# Designing a nanobody against a DUF1934 protein

The target is a DUF1934 domain-containing protein from Paenibacillus.

Target sequence: MNVNFGDIVAGERVGKYKLGSSLEELLEVIESPYVISESSNTINIDIDIDNIHFFVSKKTGELSTITVFGDYKGKYLSKICIGSTLMDLEDLDIEDLEYDSMENEYNMQGLTFCFSLKNEQGDRFLEHMVIWKSIE

Starting nanobody, numbered sequentially along the chain: EVQLAESGGGLVEPGGSLRLSCAASGRAFNVIRMGWGRQAPGKQRELVATILFWSVKSYVDSVKGRFTISRDNAKNTVYLQMNSLKPEDTAVYYCNARYLDEDGELSHSWGQGTQVTVSS

In silico complex, binder last:
């Protein structure tokens, strides 16, 4: 019950994985198989089996972004997780939540909710969350 | 900024097929999601297919079962296979990318578009 999925804390962490950690600190806490790769601006750590990916900024050397998807079961505010409906999110009445209709996403400080495309029944389901920290 | 270049559009008869390609280039290859939008004459642009980390795919119902999105990470390219095309699929198709910029912030890019015309 307590294994594999930590809570989503906007702008701060996903479970034991803290934004602002160094690459070394991040790698020390990972207990699952992972793949490291490099993009122009980040060092990427992918734990596909846990449905979580990490982006370490080359500019600062710090973990700046965490994404969760697929079968990730951790929750934001003990309520919102992958597979939640748009209505579930709207019912929380988050004060500073902004909708980007072109990208079909909802943004707040430190957390972005990315939904599936609207089906004919009008349903949208949360596919992906991005937990981030401004590095300025 | 990620730059996107679409190709593969054209004129096709109803029931025909086309395969669109979108090559991503630029300084940020930490792409989180890619997708295809379309804009029919007189309508707003709409996303019709998305792919998250080359594993999770999503489609609007009007194209489900007929369109397939895929991604080739080695080539930084996303594809849209369009089968059983209908006149209502006529539109300019735009590639879309969601990515993290050099400051670790979410950003988005759209391509310039490729015309798909389904007509007898």
């Amino acid at each position: 019950m307590n294994v594999n999925f930590g809570d989503i804390v906007a702008g701060e962490r996903v479970g034991k994985y803290k934004l602002g950690s160094s690459l070394e600190e991040l790698l020390e806490v990972i207990e699952s198989p992972y793949v490291i790769s490099e993009s122009s601006n980040t060092i990427n750590i992918d734990i596909d089996i846990d449905n979580i990916h990490f982006f370490v900024s080359k500019k600062t050397g710090e973990l700046s972004t965490i994404t969760v998807f697929g079968d990730y079961k951790g929750k934001y505010l003990s309520k919102i997780c992958i597979g939640s409906t748009l209505m579930d999110l709207e019912d929380l009445d988050i004060e500073d939540l902004e909708y980007d209709s072109m990208e079909n996403e909802y943004n707040m400080q430190g957390l972005t909710f990315c939904f599936s495309l609207k089906n004919e029944q009008g349903d949208r389901f949360l596919e992906h969350m991005v937990i981030w920290k401004s590095i300025e | 900024e990620v730059q996107l270049a679409e190709s593969g559009g054209g004129l096709v008869e109803p029931g025909g097929s086309l395969r669109l390609s979108c090559a991503a280039s630029g300084r940020a290859f930490n792409v989180i999601r890619m997708g295809w939008g379309r804009q029919a004459p007189g309508k707003q642009r709409e996303l019709v297919a998305t792919i998250l980390f080359w594993s999770v795919k999503s489609y609007v119902d009007s194209v489900k079962g007929r369109f397939t999105i895929s991604r080739d990470n080695a080539k930084n390219t996303v594809y849209l296979q369009m089968n059983s095309l209908k006149p209502e699929d006529t539109a300019v198709y735009y590639c879309n990318a969601r990515y993290l910029d050099e400051d670790g912030e979410l950003s988005h890019s759209w391509g310039q578009g490729t015309q798909v015309t389904v007509s007898s």

All structures and outcomes here come from computation, not from experiment.

## N30H/L100D

Binder N30 in CDR1 rests against target F55, and binder L100 in CDR3 against target F55 and T65. Is N30H/L100D predicted to make the binder stick better?

No, predicted binding is far worse, and the starting design remains the baseline. The variant has no reliable pose. A charge beside an aromatic ring may be costly, but either replacement could be responsible.

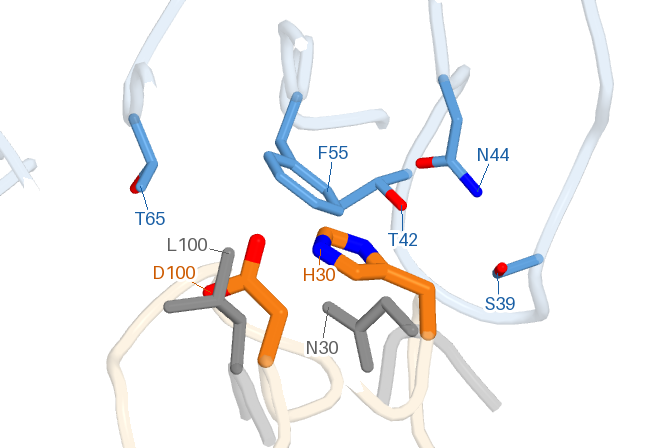
N30H/L100D is overlaid on the baseline pose near target T42, F55 and T65, with old side chains gray, new ones orange and target residues blue. These views use one predicted model apiece and draw its polar contacts as dashes; the description keeps to bonds found in a majority of the models.

## L100D/D103Y

In CDR3, L100 touches target F55 and T65, while binder D103 forms a salt bridge with target K59. What does L100D/D103Y do to the modelled interaction?

It loosens it greatly, leaving no trustworthy placement for the binder. Giving up a hydrophobic contact and a charge pair together is a plausible cause.

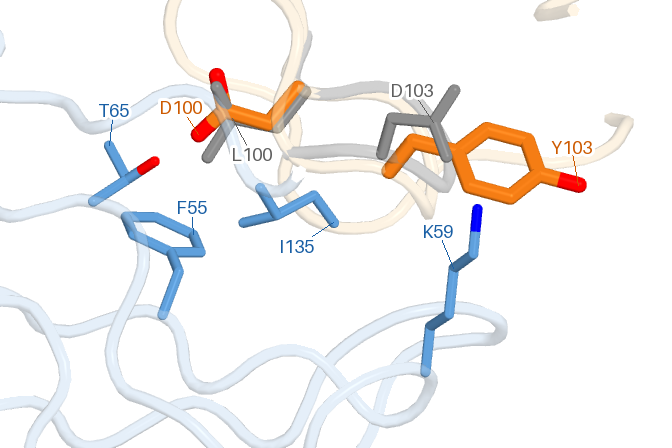
L100D/D103Y is overlaid on the baseline pose near target F55, K59 and T65.

## N30R/R33H/N96E

Binder N30 touches target F55. R33 in CDR1 pairs with the charge of target E103 and hydrogen-bonds to its backbone, while N96 in CDR3 bonds to its side chain. With N30R/R33H/N96E, would predicted binding suffer?

Yes, severely. No dependable pose emerges, but removing a positive partner of target E103 and adding an acid beside it probably creates repulsion.

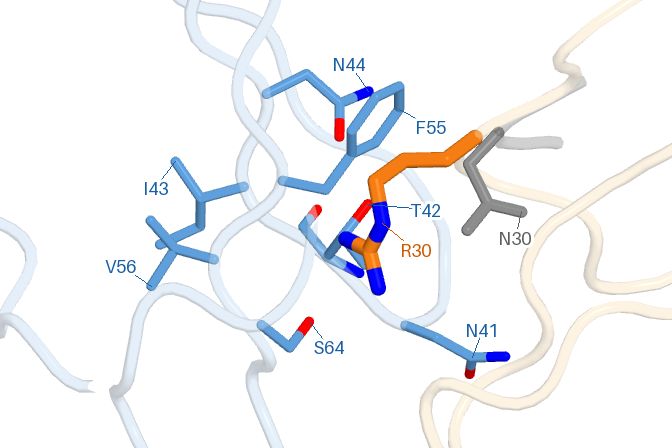
N30R is overlaid on the baseline pose near target N41, T42 and F55.

## S58A/Y59L

In CDR2, S58 hydrogen-bonds to the backbone of target L117, a residue that binder Y59 only grazes. Does S58A/Y59L improve predicted binding?

No, it makes it much worse, and the binder cannot be placed with confidence. Alanine lacks the hydroxyl for that bond, and losing the tyrosine might also unsettle the nanobody itself.

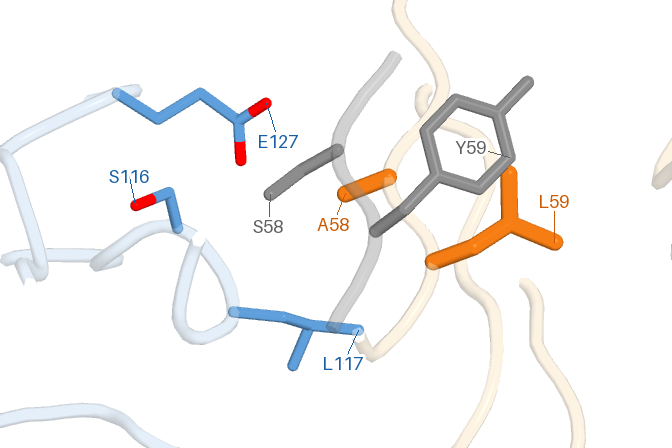
S58A/Y59L is shown beside target S116, L117 and E127.

## N30D/S58D

Binder N30 lies against target F55, and binder S58 bonds to the backbone of target L117. How does N30D/S58D affect the computed interaction?

It tightens it, and this variant becomes the baseline. Binder D30 hydrogen-bonds to target S39, T42 and the backbone of N41. Binder D58 keeps the backbone bond and adds contact with target S116, despite sitting near the like charge of target E127. Aspartate appears well suited to the hydrogen-bond donors around target S39 to T42, though neither replacement is tested alone.

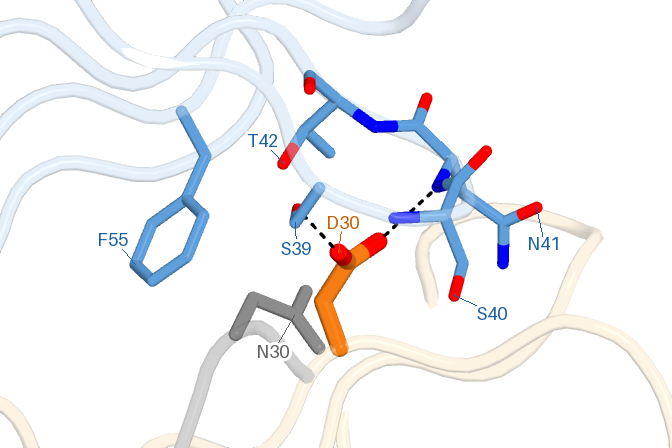
N30D is shown with target S39, S40, N41, T42 and F55.

## L52F/F53L/G104M

In CDR2, L52 now touches target F69 and H128, and binder F53 touches target H53 and F55. G104 in CDR3 hardly reaches target T65. Would L52F/F53L/G104M be expected to harm binding?

No, predicted binding improves, and all three join the baseline. Binder F52 spans target T67, F69 and H128, while binder L53 meets target H53 and F69. Binder M104 reaches target T42, S57, S64 and I135. The larger side chains at 52 and 104 probably cover surface that was left open.

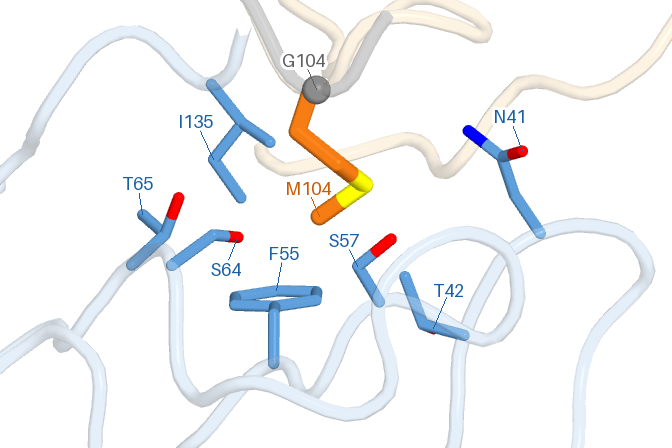
G104M is shown with target T42, S57, S64 and I135.

## F29L/R33Y/L53I

The backbone of F29 in CDR1 bonds to target S40. Binder R33 forms salt bridges with target E103 and E105, and binder L53 touches target H53 and F69. Does F29L/R33Y/L53I give a better predicted grip?

No, a far weaker one. Binder Y33 hydrogen-bonds to both glutamates but cannot offset their charge, which may matter on so acidic a patch. Binder L29 and I53 also keep only faint contacts.

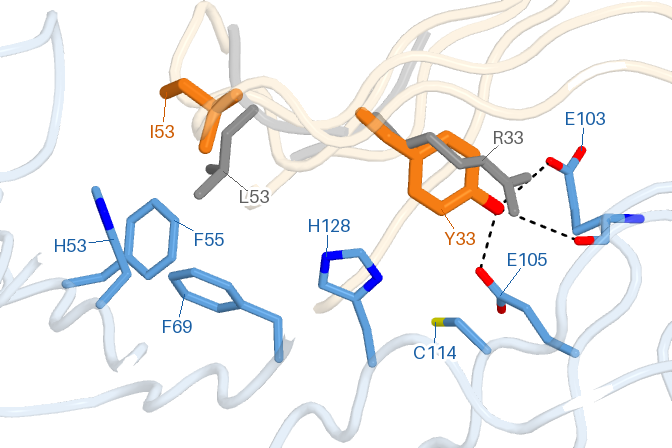
R33Y/L53I is shown with target H53, F69, E103 and E105.

## D58S/M104G

Binder D58 bonds to the backbone of target L117, and binder M104 lies against target T42, S57, S64 and I135. What does D58S/M104G do to the modelled interaction?

It loosens it sharply. Binder S58 bonds to target E127 instead, and binder G104 merely brushes target T65. The lost methionine packing and backbone bond could both contribute.

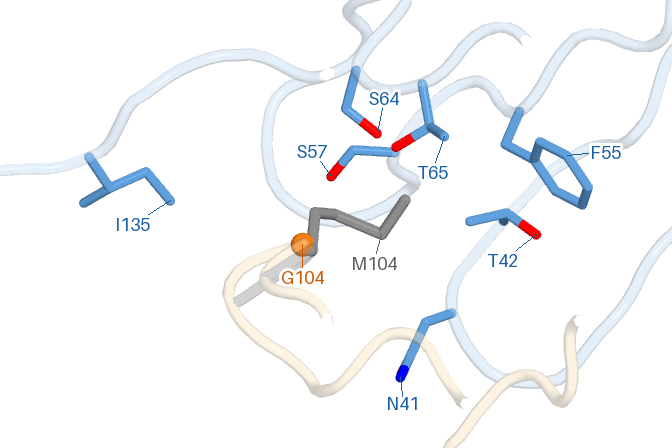
M104G is shown with target T42, S57, S64, T65 and I135.

## D58K/R98L

Binder D58 holds the backbone of target L117. R98 in CDR3 leans on target E103 and forms a salt bridge with target E105. If D58K/R98L is made, does predicted binding suffer?

Yes, heavily. The binder shifts, neither new side chain makes much contact, and the salt bridge from binder D103 to target K59 disappears. Leucine probably suits the acidic patch poorly, and lysine finds no salt bridge with target E127.

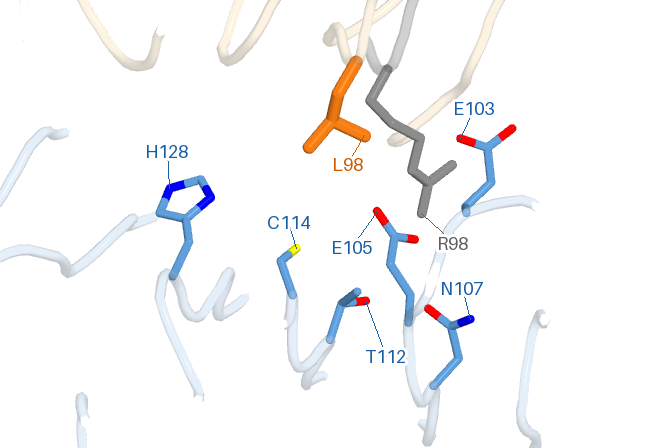
R98L is shown with target E103, E105, C114 and H128.

## R98N/D101N

Binder R98 pairs with target E105, and the backbone of D101 in CDR3 bonds to target N41. Is R98N/D101N expected to make the binder stick better?

No, predicted binding stays roughly where it was, and the baseline is unchanged. Binder N98 hydrogen-bonds to target E105, while binder N101 only skims target N41. A neutral donor may be enough at 98, although new contacts elsewhere could be compensating.

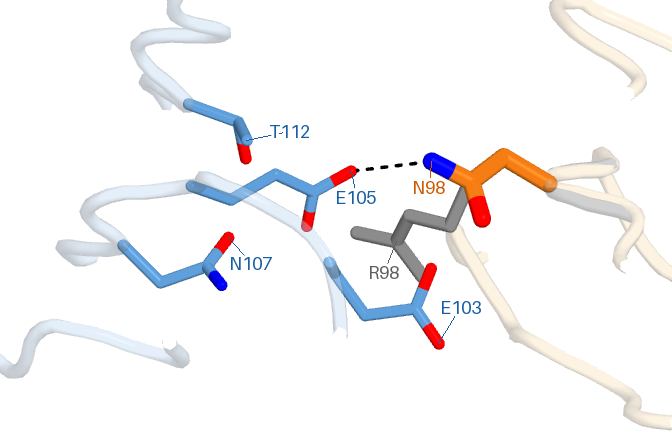
R98N is shown with target E103, E105, N107 and T112.

## L100F/E102L

In CDR3, L100 sits against target F55 and T65, while binder E102 scarcely meets target N41 and K59. How does L100F/E102L change the computed interaction?

It weakens it greatly. Binder F100 keeps target T65 but loses F55, and binder L102 makes little contact. Binder F52 and L53 both lose target F69, suggesting that the bulkier ring may disturb how the binder sits.

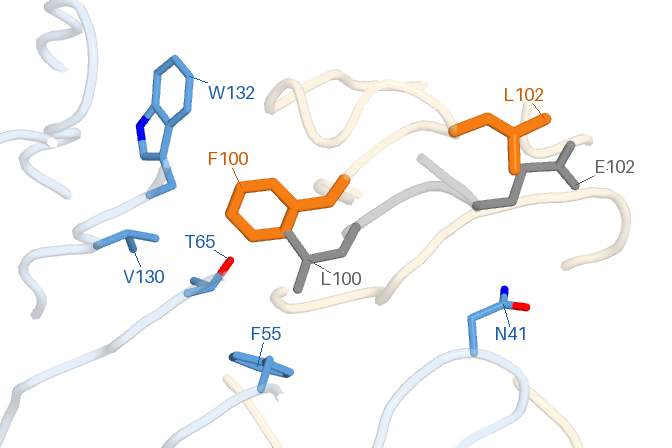
L100F/E102L is shown with target N41, F55, T65 and V130.

## R98S/D101H

Binder R98 contacts target E103 and E105, and binder D101 bonds through its backbone to target N41. Would R98S/D101H hurt predicted binding?

Yes, it would. Both new residues make only glancing contact, and binder D103 loses its salt bridge to target K59. Serine is polar but probably too short to engage target E105 as arginine and asparagine do.

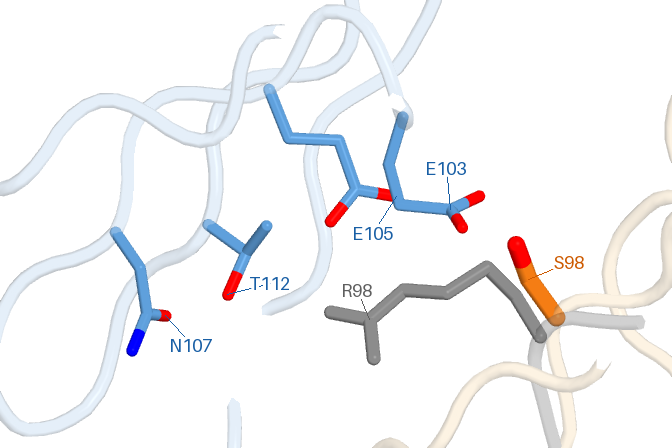
R98S is shown with target E103, E105, N107 and T112.

## V56I/H108R

V56 in CDR2 just grazes target E127, and H108 in CDR3 rests on target E103. Does V56I/H108R strengthen predicted binding?

Yes, and both replacements enter the baseline. Binder I56 reaches target F69, while binder R108 forms salt bridges with target D100 and E103. Extra hydrophobic contact and a better charge match are both plausible contributors.

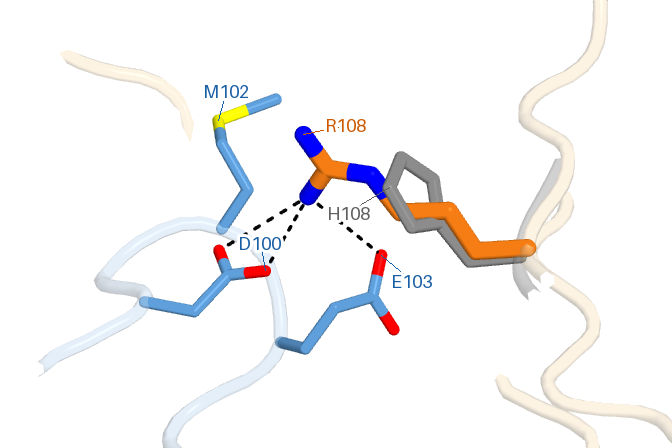
H108R is shown with target D100, M102 and E103.

## F52M/D58W/D101E

Binder F52 covers target T67, F69 and H128, binder D58 sits against target S116 and L117, and binder D101 now hardly meets target N41. What does F52M/D58W/D101E do to the modelled interaction?

It loosens it drastically. Tryptophan may be too bulky beside the target loop, but without a reliable pose there are no contacts to explain the result.

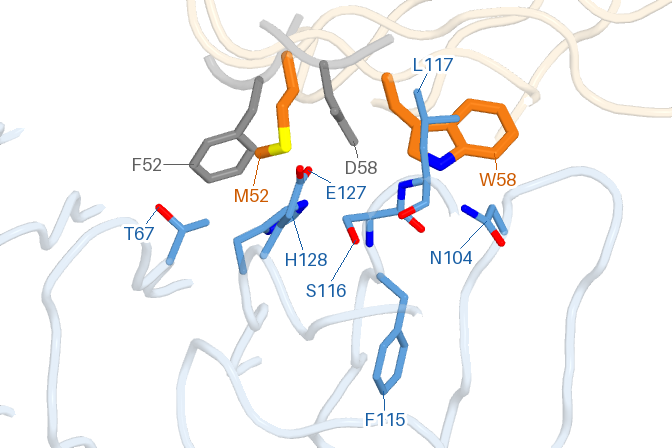
F52M/D58W is shown with target T67, S116, L117, E127 and H128.

## T50G/F52A

In CDR2, T50 lightly brushes target L117 and E127, while binder F52 lies across target T67, F69 and H128. With T50G/F52A, would predicted binding suffer?

Yes, greatly. Binder G50 has no lasting contact and A52 very little. Binder W54 takes over the three target residues the phenylalanine covered, but binder L53 loses target H53. The rearrangement apparently cannot make up for the missing side chains.

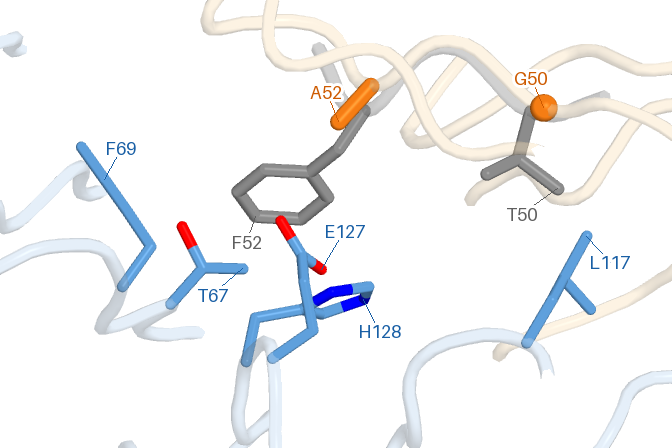
T50G/F52A is shown with target T67, F69, L117, E127 and H128.

## F52L/L100F/L106A

Binder F52 contacts target T67, F69 and H128, binder L100 contacts target F55 and T65, and L106 in CDR3 contacts target T112. Is F52L/L100F/L106A predicted to make the binder stick better?

No, predicted binding is far worse. Binder L52 retains only target H128, and binder A106 makes no stable contact. Binder F100 keeps both partners here, so lost packing at 52 and 106 is a likely factor, though the ring could still fit poorly.

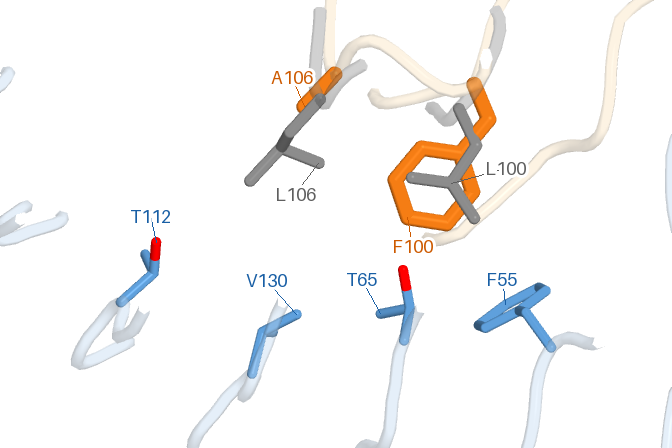
L100F/L106A is shown with target F55, T65, T112 and V130.

## What this target wants from a binder

The best design carries N30D/L52F/F53L/V56I/S58D/G104M/H108R. Its interface is modelled with confidence, and it is predicted to bind far better than the starting nanobody.

Final sequence: EVQLAESGGGLVEPGGSLRLSCAASGRAFDVIRMGWGRQAPGKQRELVATIFLWSIKDYVDSVKGRFTISRDNAKNTVYLQMNSLKPEDTAVYYCNARYLDEDMELSRSWGQGTQVTVSS

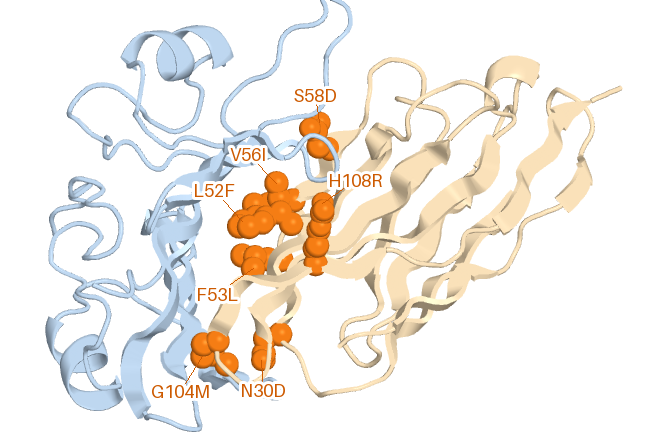
The final complex shows the target in pale blue and the binder in pale orange, with side chains that differ from the start as orange spheres.

The predictions favor positive charges and hydrogen-bond donors facing target D100, E103 and E105. Binder R33, N96, R98 and R108 supply them, and asparagine appears tolerable at 98. Acidic side chains suit other sites: binder D30 among the donors of target S39 to T42, binder D58 at the backbone of target L117, and binder D103 opposite target K59.

They also favor hydrophobic side chains of a fitting size across the target's strands and nearby F69. On the binder, that means an aromatic ring at 52, leucine at 53, 100 and 106, isoleucine at 56 and a long, flexible methionine at 104.

The predictions disfavor variants that remove the binder's charge at 33, put leucine or serine at 98, shrink 52, 104 or 106, place aspartate or phenylalanine at 100, or bring large side chains to 30 or 58. Because every variant combines replacements, these preferences for individual positions remain inferences.